Interviewer: The target is Receptor-like protein 12 from Nicotiana sylvestris.

Target sequence: MGNKQLSVVLFVFVCHELAFSSSTLPQLCNKDQSIPLLKFKQTLIVSSFTSGCVIIYGQNSYPKTKMNTWDMSRDCCLWDGVICDEFTGHVIELDLSCSHLEGIIDSNCSLFQLAHLQKLDLYFNDFYPSEISHLFGRFSHLTHLDLSYSNFTGLHGALPESIFHLLNLQVLNLGGNFQLSGYFPKTKWNSSASLRGLRLSYVPFSGDFLPVSVST

Starting minibinder: MRTLYLKLEDGRVLEVDLTGYSDEAVEAFIEYVQDPELGGYDVVAILDTDEDLDFDELVDEFVRENS

The predicted pose of the binder on its target:
């Protein structure tokens, strides 16, 4: 029995189980989750330029945003890219990779109200000229953060130390943000107890990674 | 592809992807992570290749994770 045959059987079984399970799931998304998500959607536009996603997923990838399913007629745990804990109904994962999003993620962004997030994937969208907010460090349960290829900038210096202090963080991907700049934290990373992947490819940090005094 | 492997306090290995960095920038990063103020992380390996991950490697990884 070859690896290809095993993978196909597992995939078909998993898809069948997910479809069956979703037909029986309770709709438990409350307004403290759905309202921040809808406000976040309202601060963004769907970009007509999605060239990066075509390159990654080939010509069969669809240009539709996952946010097209985000509306009040459905429970937020049934929205595309939104994954909830089956027992609490809290939003624990948000997968907006390649979702053709354009806009600003700033300190007023309602995204940061989703206190139960464990995985946040913003891969391959366009958030220029957003800086990486220290508020990403408020996701105290976060295990995976992917901000890669999303046009984040570093106009005001150092990366937020709060992200490196997330005690459960396993993967941090900042790669492909060609205008991101700054310094690494000057103190021990509290995330070092859990961190296993740090992706910084093509990020133009200065060649001076040692903590230095920044002139004020 | 340019990857550093750092030894964590509990013996686990952290993979750091520095693809696209100059030799000087990688040396500076190594000095930074070896600073005792950060806990003196040990660099246990450096993988330095111009090749991207190929499809066969990704398939092998998938099978290993799901077997």
């Amino acid at each position: 029995m070859g690896n290809k045959q095993l993978s196909v059987v597992l995939f078909v079984f998993v898809c069948h189980e997910l479809a069956f399970s979703s037909s029986t799931l309770p709709q438990l998304c409350n307004k403290d989750q759905s309202i921040p998500l809808l406000k976040f959607k309202q601060t963004l536009i769907v970009s007509s330029f999605t060239s990066g996603c075509v390159i990654i997923y080939g010509q069969n990838s669809y240009p539709k945003t996952k946010m097209n399913t985000w509306d009040m007629s459905r429970d937020c745990c049934l929205w595309d890219g939104v994954i909830c804990d089956e027992f609490t109904g809290h939003v624990i994962e948000l997968d907006l990779s390649c979702s053709h999003l354009e806009g600003i993620i700033d300190s007023n962004c309602s995204l940061f109200q989703l206190a139960h997030l464990q995985k946040l994937d913003l891969y391959f969208n366009d958030f220029y000229p957003s800086e990486i907010s220290h508020l990403f460090g408020r996701f105290s349960h976060l295990t995976h953060l992917d901000l890669s290829y999303s046009n984040f900038t570093g106009l005001h210096g150092a990366l937020p130390e709060s992200i490196f202090h997330l005690l459960n963080l396993q993967v941090l991907n900042l790669g492909g943000n060609f205008q991101l700049s700054g310094y690494f934290p000057k103190t021990k990373w509290n995330s070092s107890a859990s961190l296993r992947g740090l992706r910084l490819s093509y990020v133009p940090f200065s060649g001076d990674f040692l903590p230095v005094s920044v002139s004020t | 592809m340019r990857t550093l492997y750092l030894k964590l306090e509990d013996g686990r290995v952290l993979e750091v992807d520095l693809t696209g960095y100059s030799d000087e920038a990688v040396e500076a990063f190594i000095e930074y992570v070896q600073d005792p103020e950060l806990g003196g992380y040990d660099v246990v390996a450096i993988l330095d290749t111009d090749e991207d991950l190929d499809f066969d490697e990704l398939v092998d990884e998938f099978v290993r994770e799901n077997s």

Designer: Every structure and effect here is computed, from comparisons of predicted interfaces, rather than measured.

Interviewer: The first candidate is E15D with F29A. Binder E15 pairs backbones with target R196 and L198, and F29 packs against target F184 and F209. Does it qualify as a predicted improvement?

Designer: It doesn't; predicted binding drops sharply. D15 keeps the pairing, but A29 loses F184 and the binder shifts. Removing the ring probably leaves a hydrophobic gap.

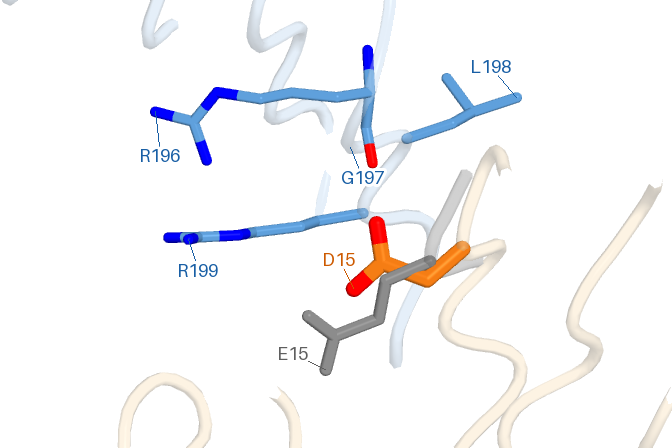
E15D beside target R196 to R199, with the old side chain gray, the new one orange and target residues blue. Dashes in these pictures mark polar contacts in a single prediction; the discussion ignores those that don't recur across predictions.

Interviewer: With Y32R and F62N, would binding stay the same? Y32 nestles against target F184, W189, L210 and P211, hydrogen-bonding to W189 and P185's backbone. F62 has no steady contact.

Designer: No, it is predicted to decrease. R32 reaches only F184, and N62 stays off the target. A charged side chain likely suits this hydrophobic patch poorly.

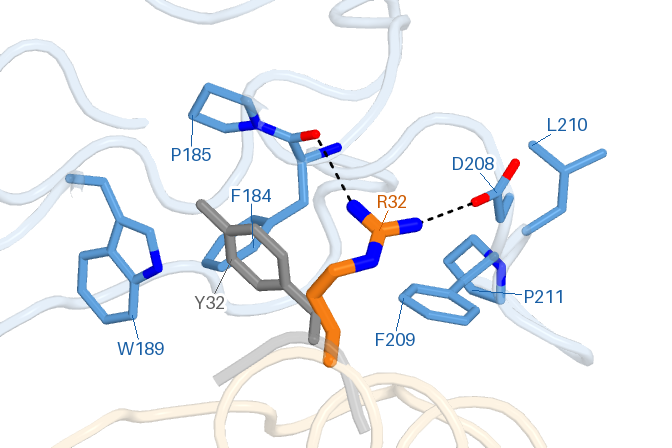
Y32R with target F184, P185, W189 and L210.

Interviewer: What is the impact of L14I with Y32L? L14 lies along target L195 to G197, and Y32 occupies that same patch.

Designer: Predicted binding strength decreases. I14 loses G197, while L32 touches F184 and F209 without tyrosine's hydrogen bonds. Hydrophobicity alone may not suffice at 32.

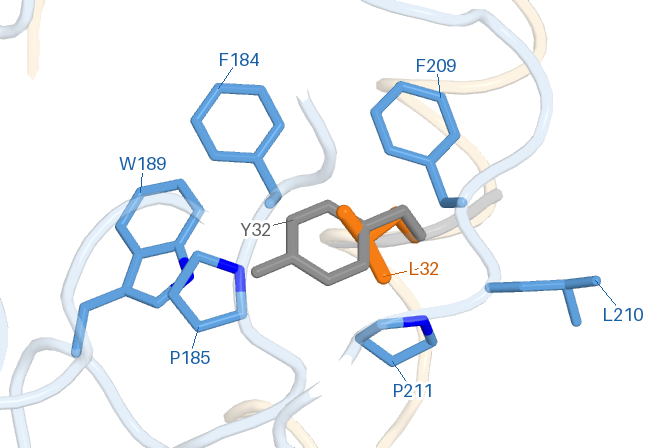
Y32L with target F184, P185, W189 and F209.

Interviewer: Rank E9I with F29I against the starting design. E9 forms a salt bridge with target K188, and F29 touches F184 and F209.

Designer: The starting design is predicted to bind more strongly. I9 leaves the target, while I29 keeps both partners. The lost salt bridge or isoleucine's different shape could be responsible.

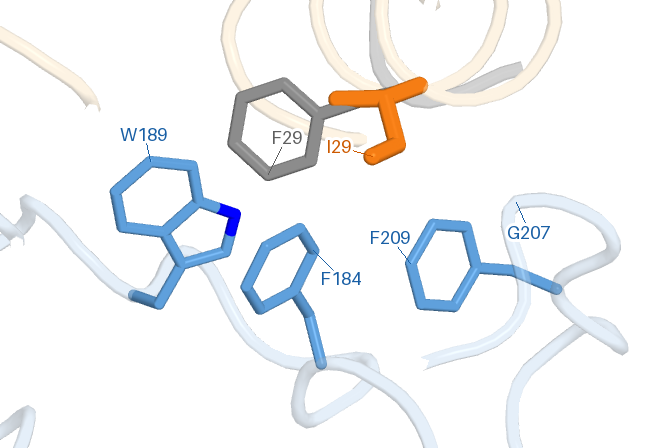
F29I with target F184 and F209.

Interviewer: How does E15D with Y21F alter recognition? E15 pairs backbones; Y21 packs against target L200 and F209 and hydrogen-bonds to the L200 and V203 backbones.

Designer: Predicted recognition is about unchanged. D15 still pairs, and F21 retains only L200 packing, so the hydroxyl seems dispensable. Tolerance of E15D here points toward F29A for the first candidate's drop.

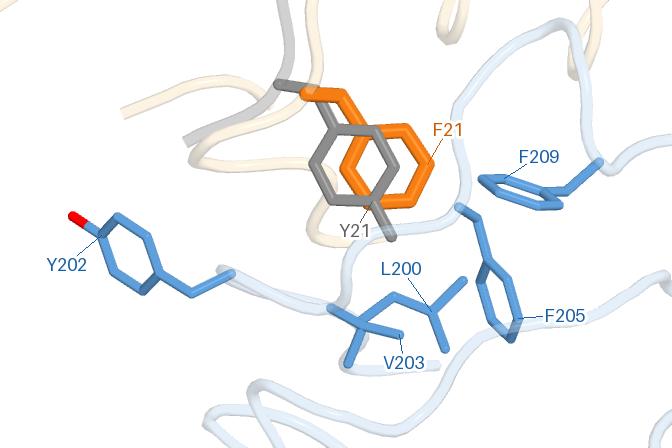
Y21F with target L200, V203 and F209.

Interviewer: Is D17N with F29Y at least as good as the starting design? D17 pairs backbones with target L198, L200 and S201 and touches R199; F29 meets F184 and F209.

Designer: No, it falls far short, and the prediction finds no reliable binding arrangement. Losing charge beside R199 or burying a hydroxyl might hurt, but there are no contacts to check.

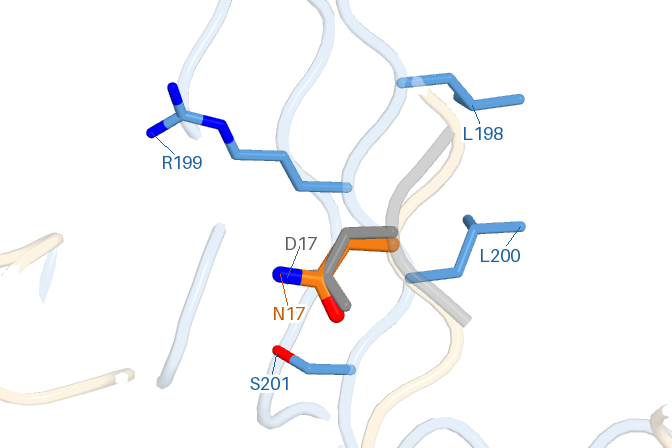
D17N with target L198 to S201.

Interviewer: Does R12Q with L14E qualify as an improvement? R12 hydrogen-bonds to target A193's backbone, and L14 covers L195 to G197.

Designer: It doesn't; predicted binding is far worse, with no dependable placement on the target. Putting a charge where leucine packed is a plausible cause, though unproven.

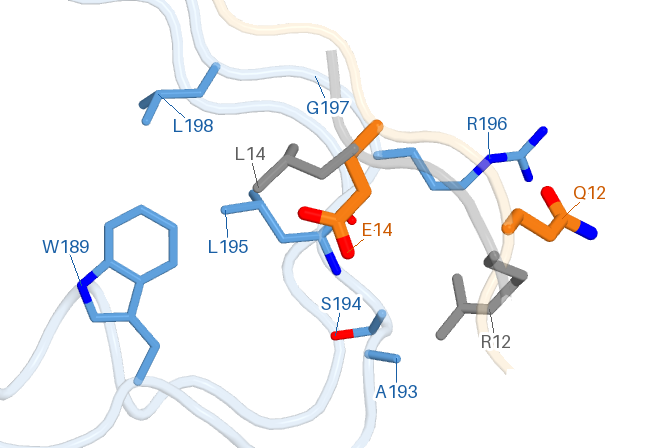
L14E and R12Q with target A193 to L198.

Interviewer: Would R12N with G39P leave binding the same? R12 bonds to target A193, and loop residue G39 has no steady contact.

Designer: No, it is predicted to increase. N12 keeps the hydrogen bond, P39 meets target W189, and binder A28 gains F209. Proline may stiffen the loop while adding packing, though neither mutation is isolated. Both carry forward in the best design so far.

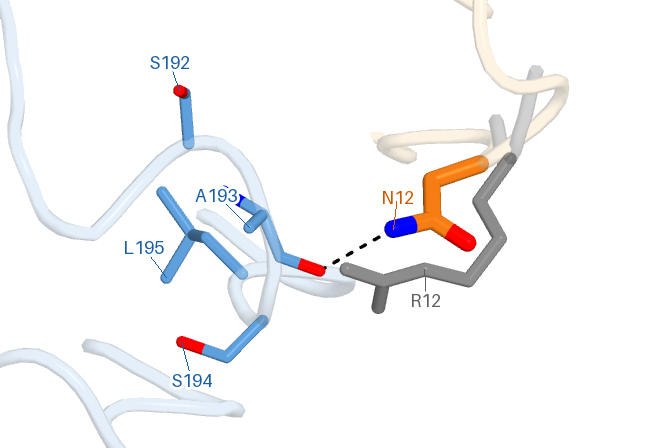
R12N with target S192 to L195.

Interviewer: What does E15V with A45E do to binding strength? E15 pairs with target R196 and L198; A45 is off the interface.

Designer: Predicted strength decreases. V15 keeps the pairing and E45 stays off the target. Binder D17 gains a salt bridge with R199, while N12 loses its A193 hydrogen bond. These mixed changes don't explain the decline.

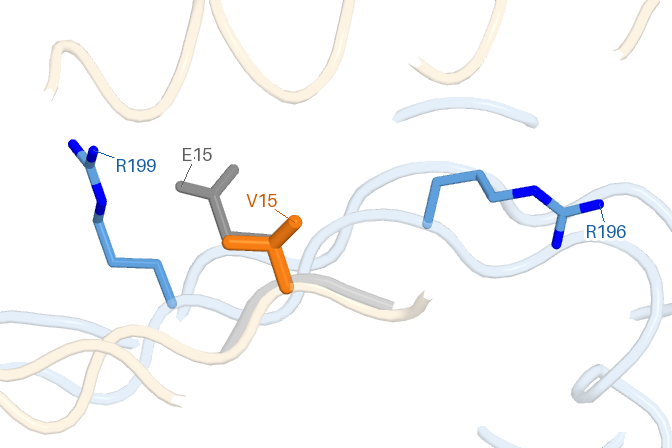
E15V with target R196 and R199.

Interviewer: Rank T19Q with Y32F against the best design so far. T19 pairs backbones with target Y202. Y32 has its two hydrogen bonds and packs against F184, W189, F209 and L210.

Designer: The best design so far is predicted to be much stronger. Q19 adds contacts, but F32 loses both hydrogen bonds, plus F209 and L210. That suggests the hydroxyl matters here, although T19Q could contribute.

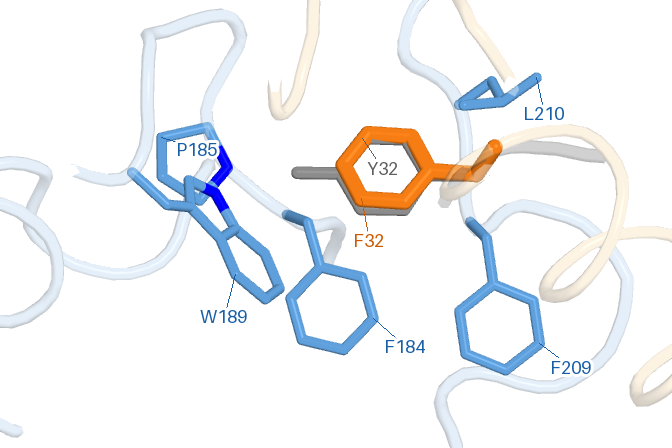
Y32F with target F184, P185, W189, F209 and L210.

Interviewer: How does T19D with A28I alter recognition? T19 lies against target Y202, and A28 against G207 and F209.

Designer: Predicted recognition worsens greatly. D19 still pairs with Y202, but I28 touches D208 instead, and binder Y32 loses its W189 hydrogen bond. Branched isoleucine may displace the helix, or position 19 may prefer threonine.

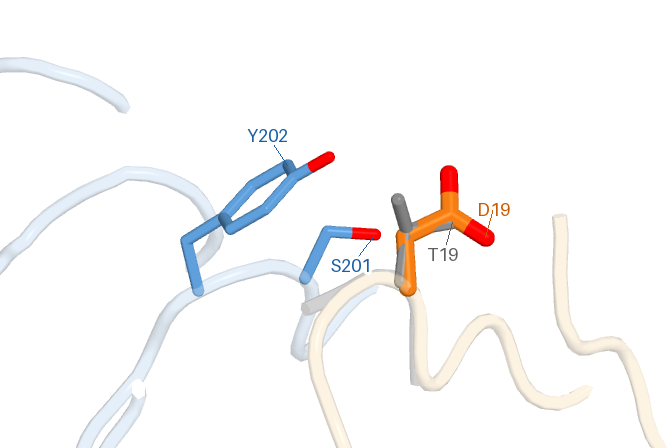
T19D with target S201 and Y202.

Interviewer: Is L18I with F62K at least as good as the best design so far? L18 touches target L200, and F62 has no steady partner.

Designer: Yes, it roughly matches it in the prediction. Neither new residue holds a contact, so L18's packing appears expendable.

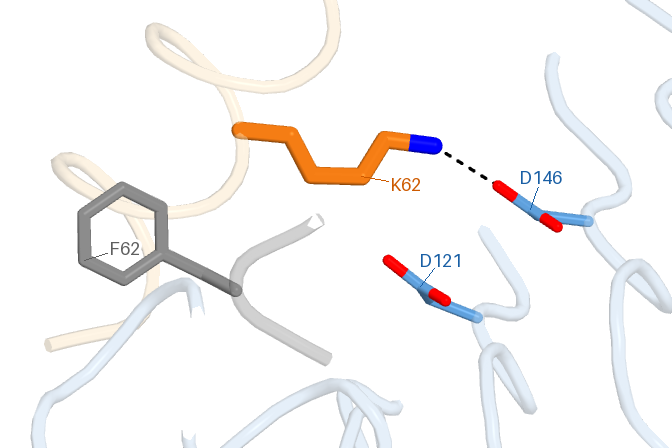
F62K with target D121 and D146, the old binder laid onto the new pose.

Interviewer: Does P39Q with F62L qualify as an improvement? P39 rests on target W189, while F62 is off the interface.

Designer: It doesn't; predicted binding is flat. Q39 touches K188 and W189 and hydrogen-bonds to the T187 and W189 backbones, and L62 makes no contact. Proline apparently isn't essential.

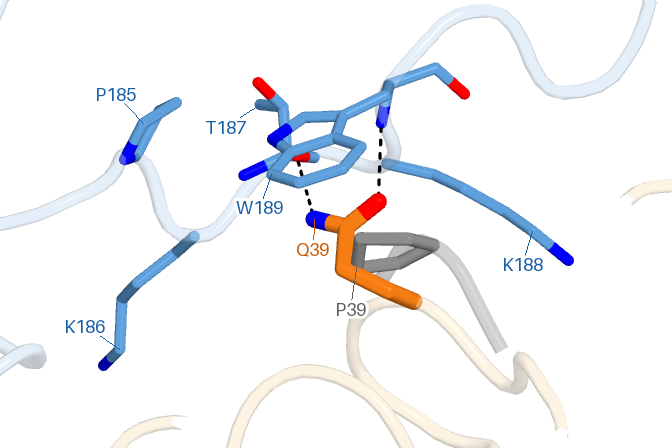
P39Q with target T187 to W189.

Interviewer: Would L38N with E57D leave binding the same? L38 packs against target K186 and T187, and E57 just grazes Y149.

Designer: Yes, about the same in the prediction. N38 hydrogen-bonds to T187's backbone, and D57 has no steady partner. A polar contact may substitute for packing here.

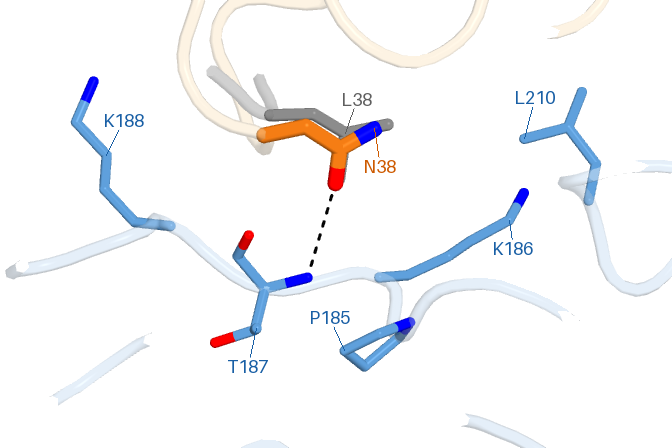
L38N with target K186 to K188.

Interviewer: What is the impact of A28R with D60E? A28 meets target G207 and F209, and D60 is off the interface.

Designer: Predicted strength is essentially unaffected. R28 keeps F209, and E60 stays off the target. Flexible arginine may bend away where isoleucine cannot, so size alone seems no obstacle.

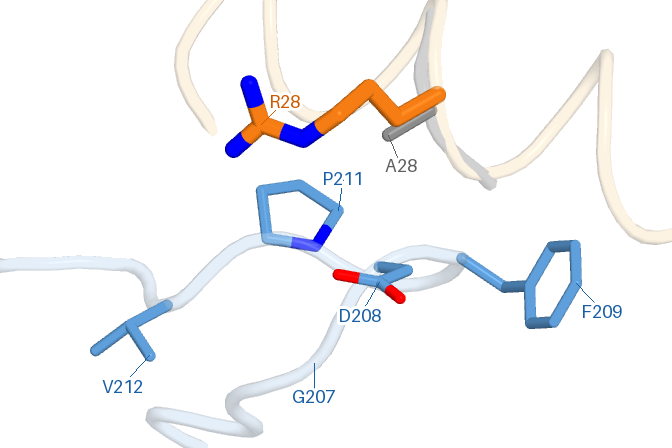
A28R with target G207 to F209.

Interviewer: Rank L8V with E15V against the best design so far. L8 touches target S192, and E15 pairs with R196 and L198.

Designer: This candidate is predicted to be much stronger, and both mutations carry forward. V8 leaves the target and V15 keeps pairing. As the binder shifts, its D17 gains the R199 salt bridge and its F55 reaches G197. Valine suits strands, but E15V with A45E also gained that bridge and fared worse, so neither explains the gain alone.

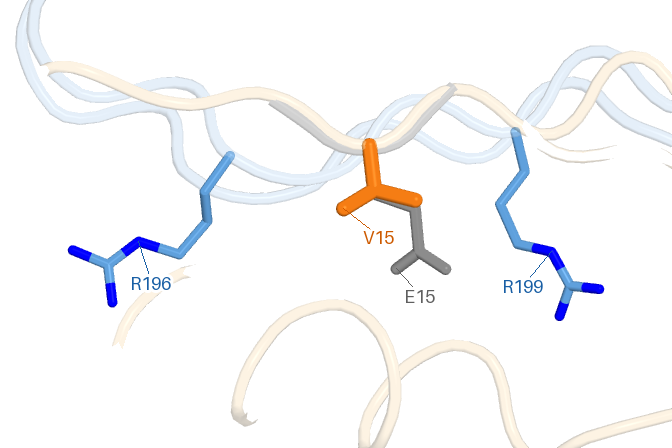
E15V with target R196 and R199.

Interviewer: Which design is best overall?

Designer: That one, carrying L8V, R12N, E15V and G39P. Its interface is confidently modelled, and its predicted binding is far better than the start's.

Final sequence: MRTLYLKVEDGNVLVVDLTGYSDEAVEAFIEYVQDPELPGYDVVAILDTDEDLDFDELVDEFVRENS

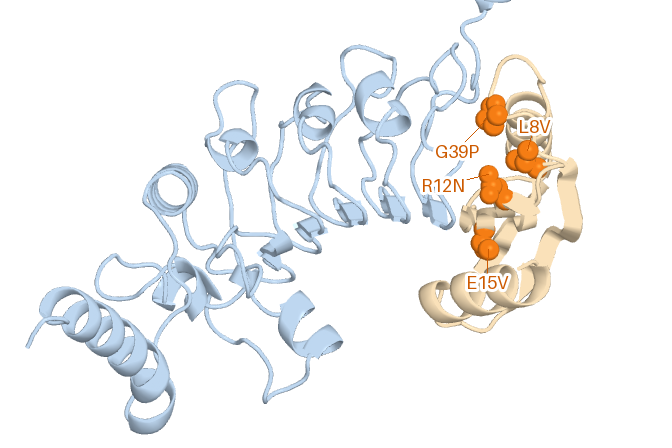
The final complex, with the target pale blue, the binder pale orange and side chains that differ from the start as orange spheres.

Interviewer: What does this target want from a binder?

Designer: The predictions favor backbone pairing from binder positions 15, 17 and 19 along target R196 to Y202. They favor leucine at 14 for packing, aspartate at 17 beside R199, threonine at 19, and valines together at 8 and 15.

On the target's aromatic patch of F184, W189 and F209, they favor phenylalanine at binder 29 and tyrosine at 32, which supplies both a ring and hydrogen bonding. Proline or glutamine at 39 can cover W189, with asparagine at 12 beside A193. Binder positions 18, 21, 38 and 62 tolerate some change.

They argue against replacing F29 or Y32, putting charge at 14, neutralizing 17, or using isoleucine at 28. Because mutations always come in pairs, each of these preferences remains an inference.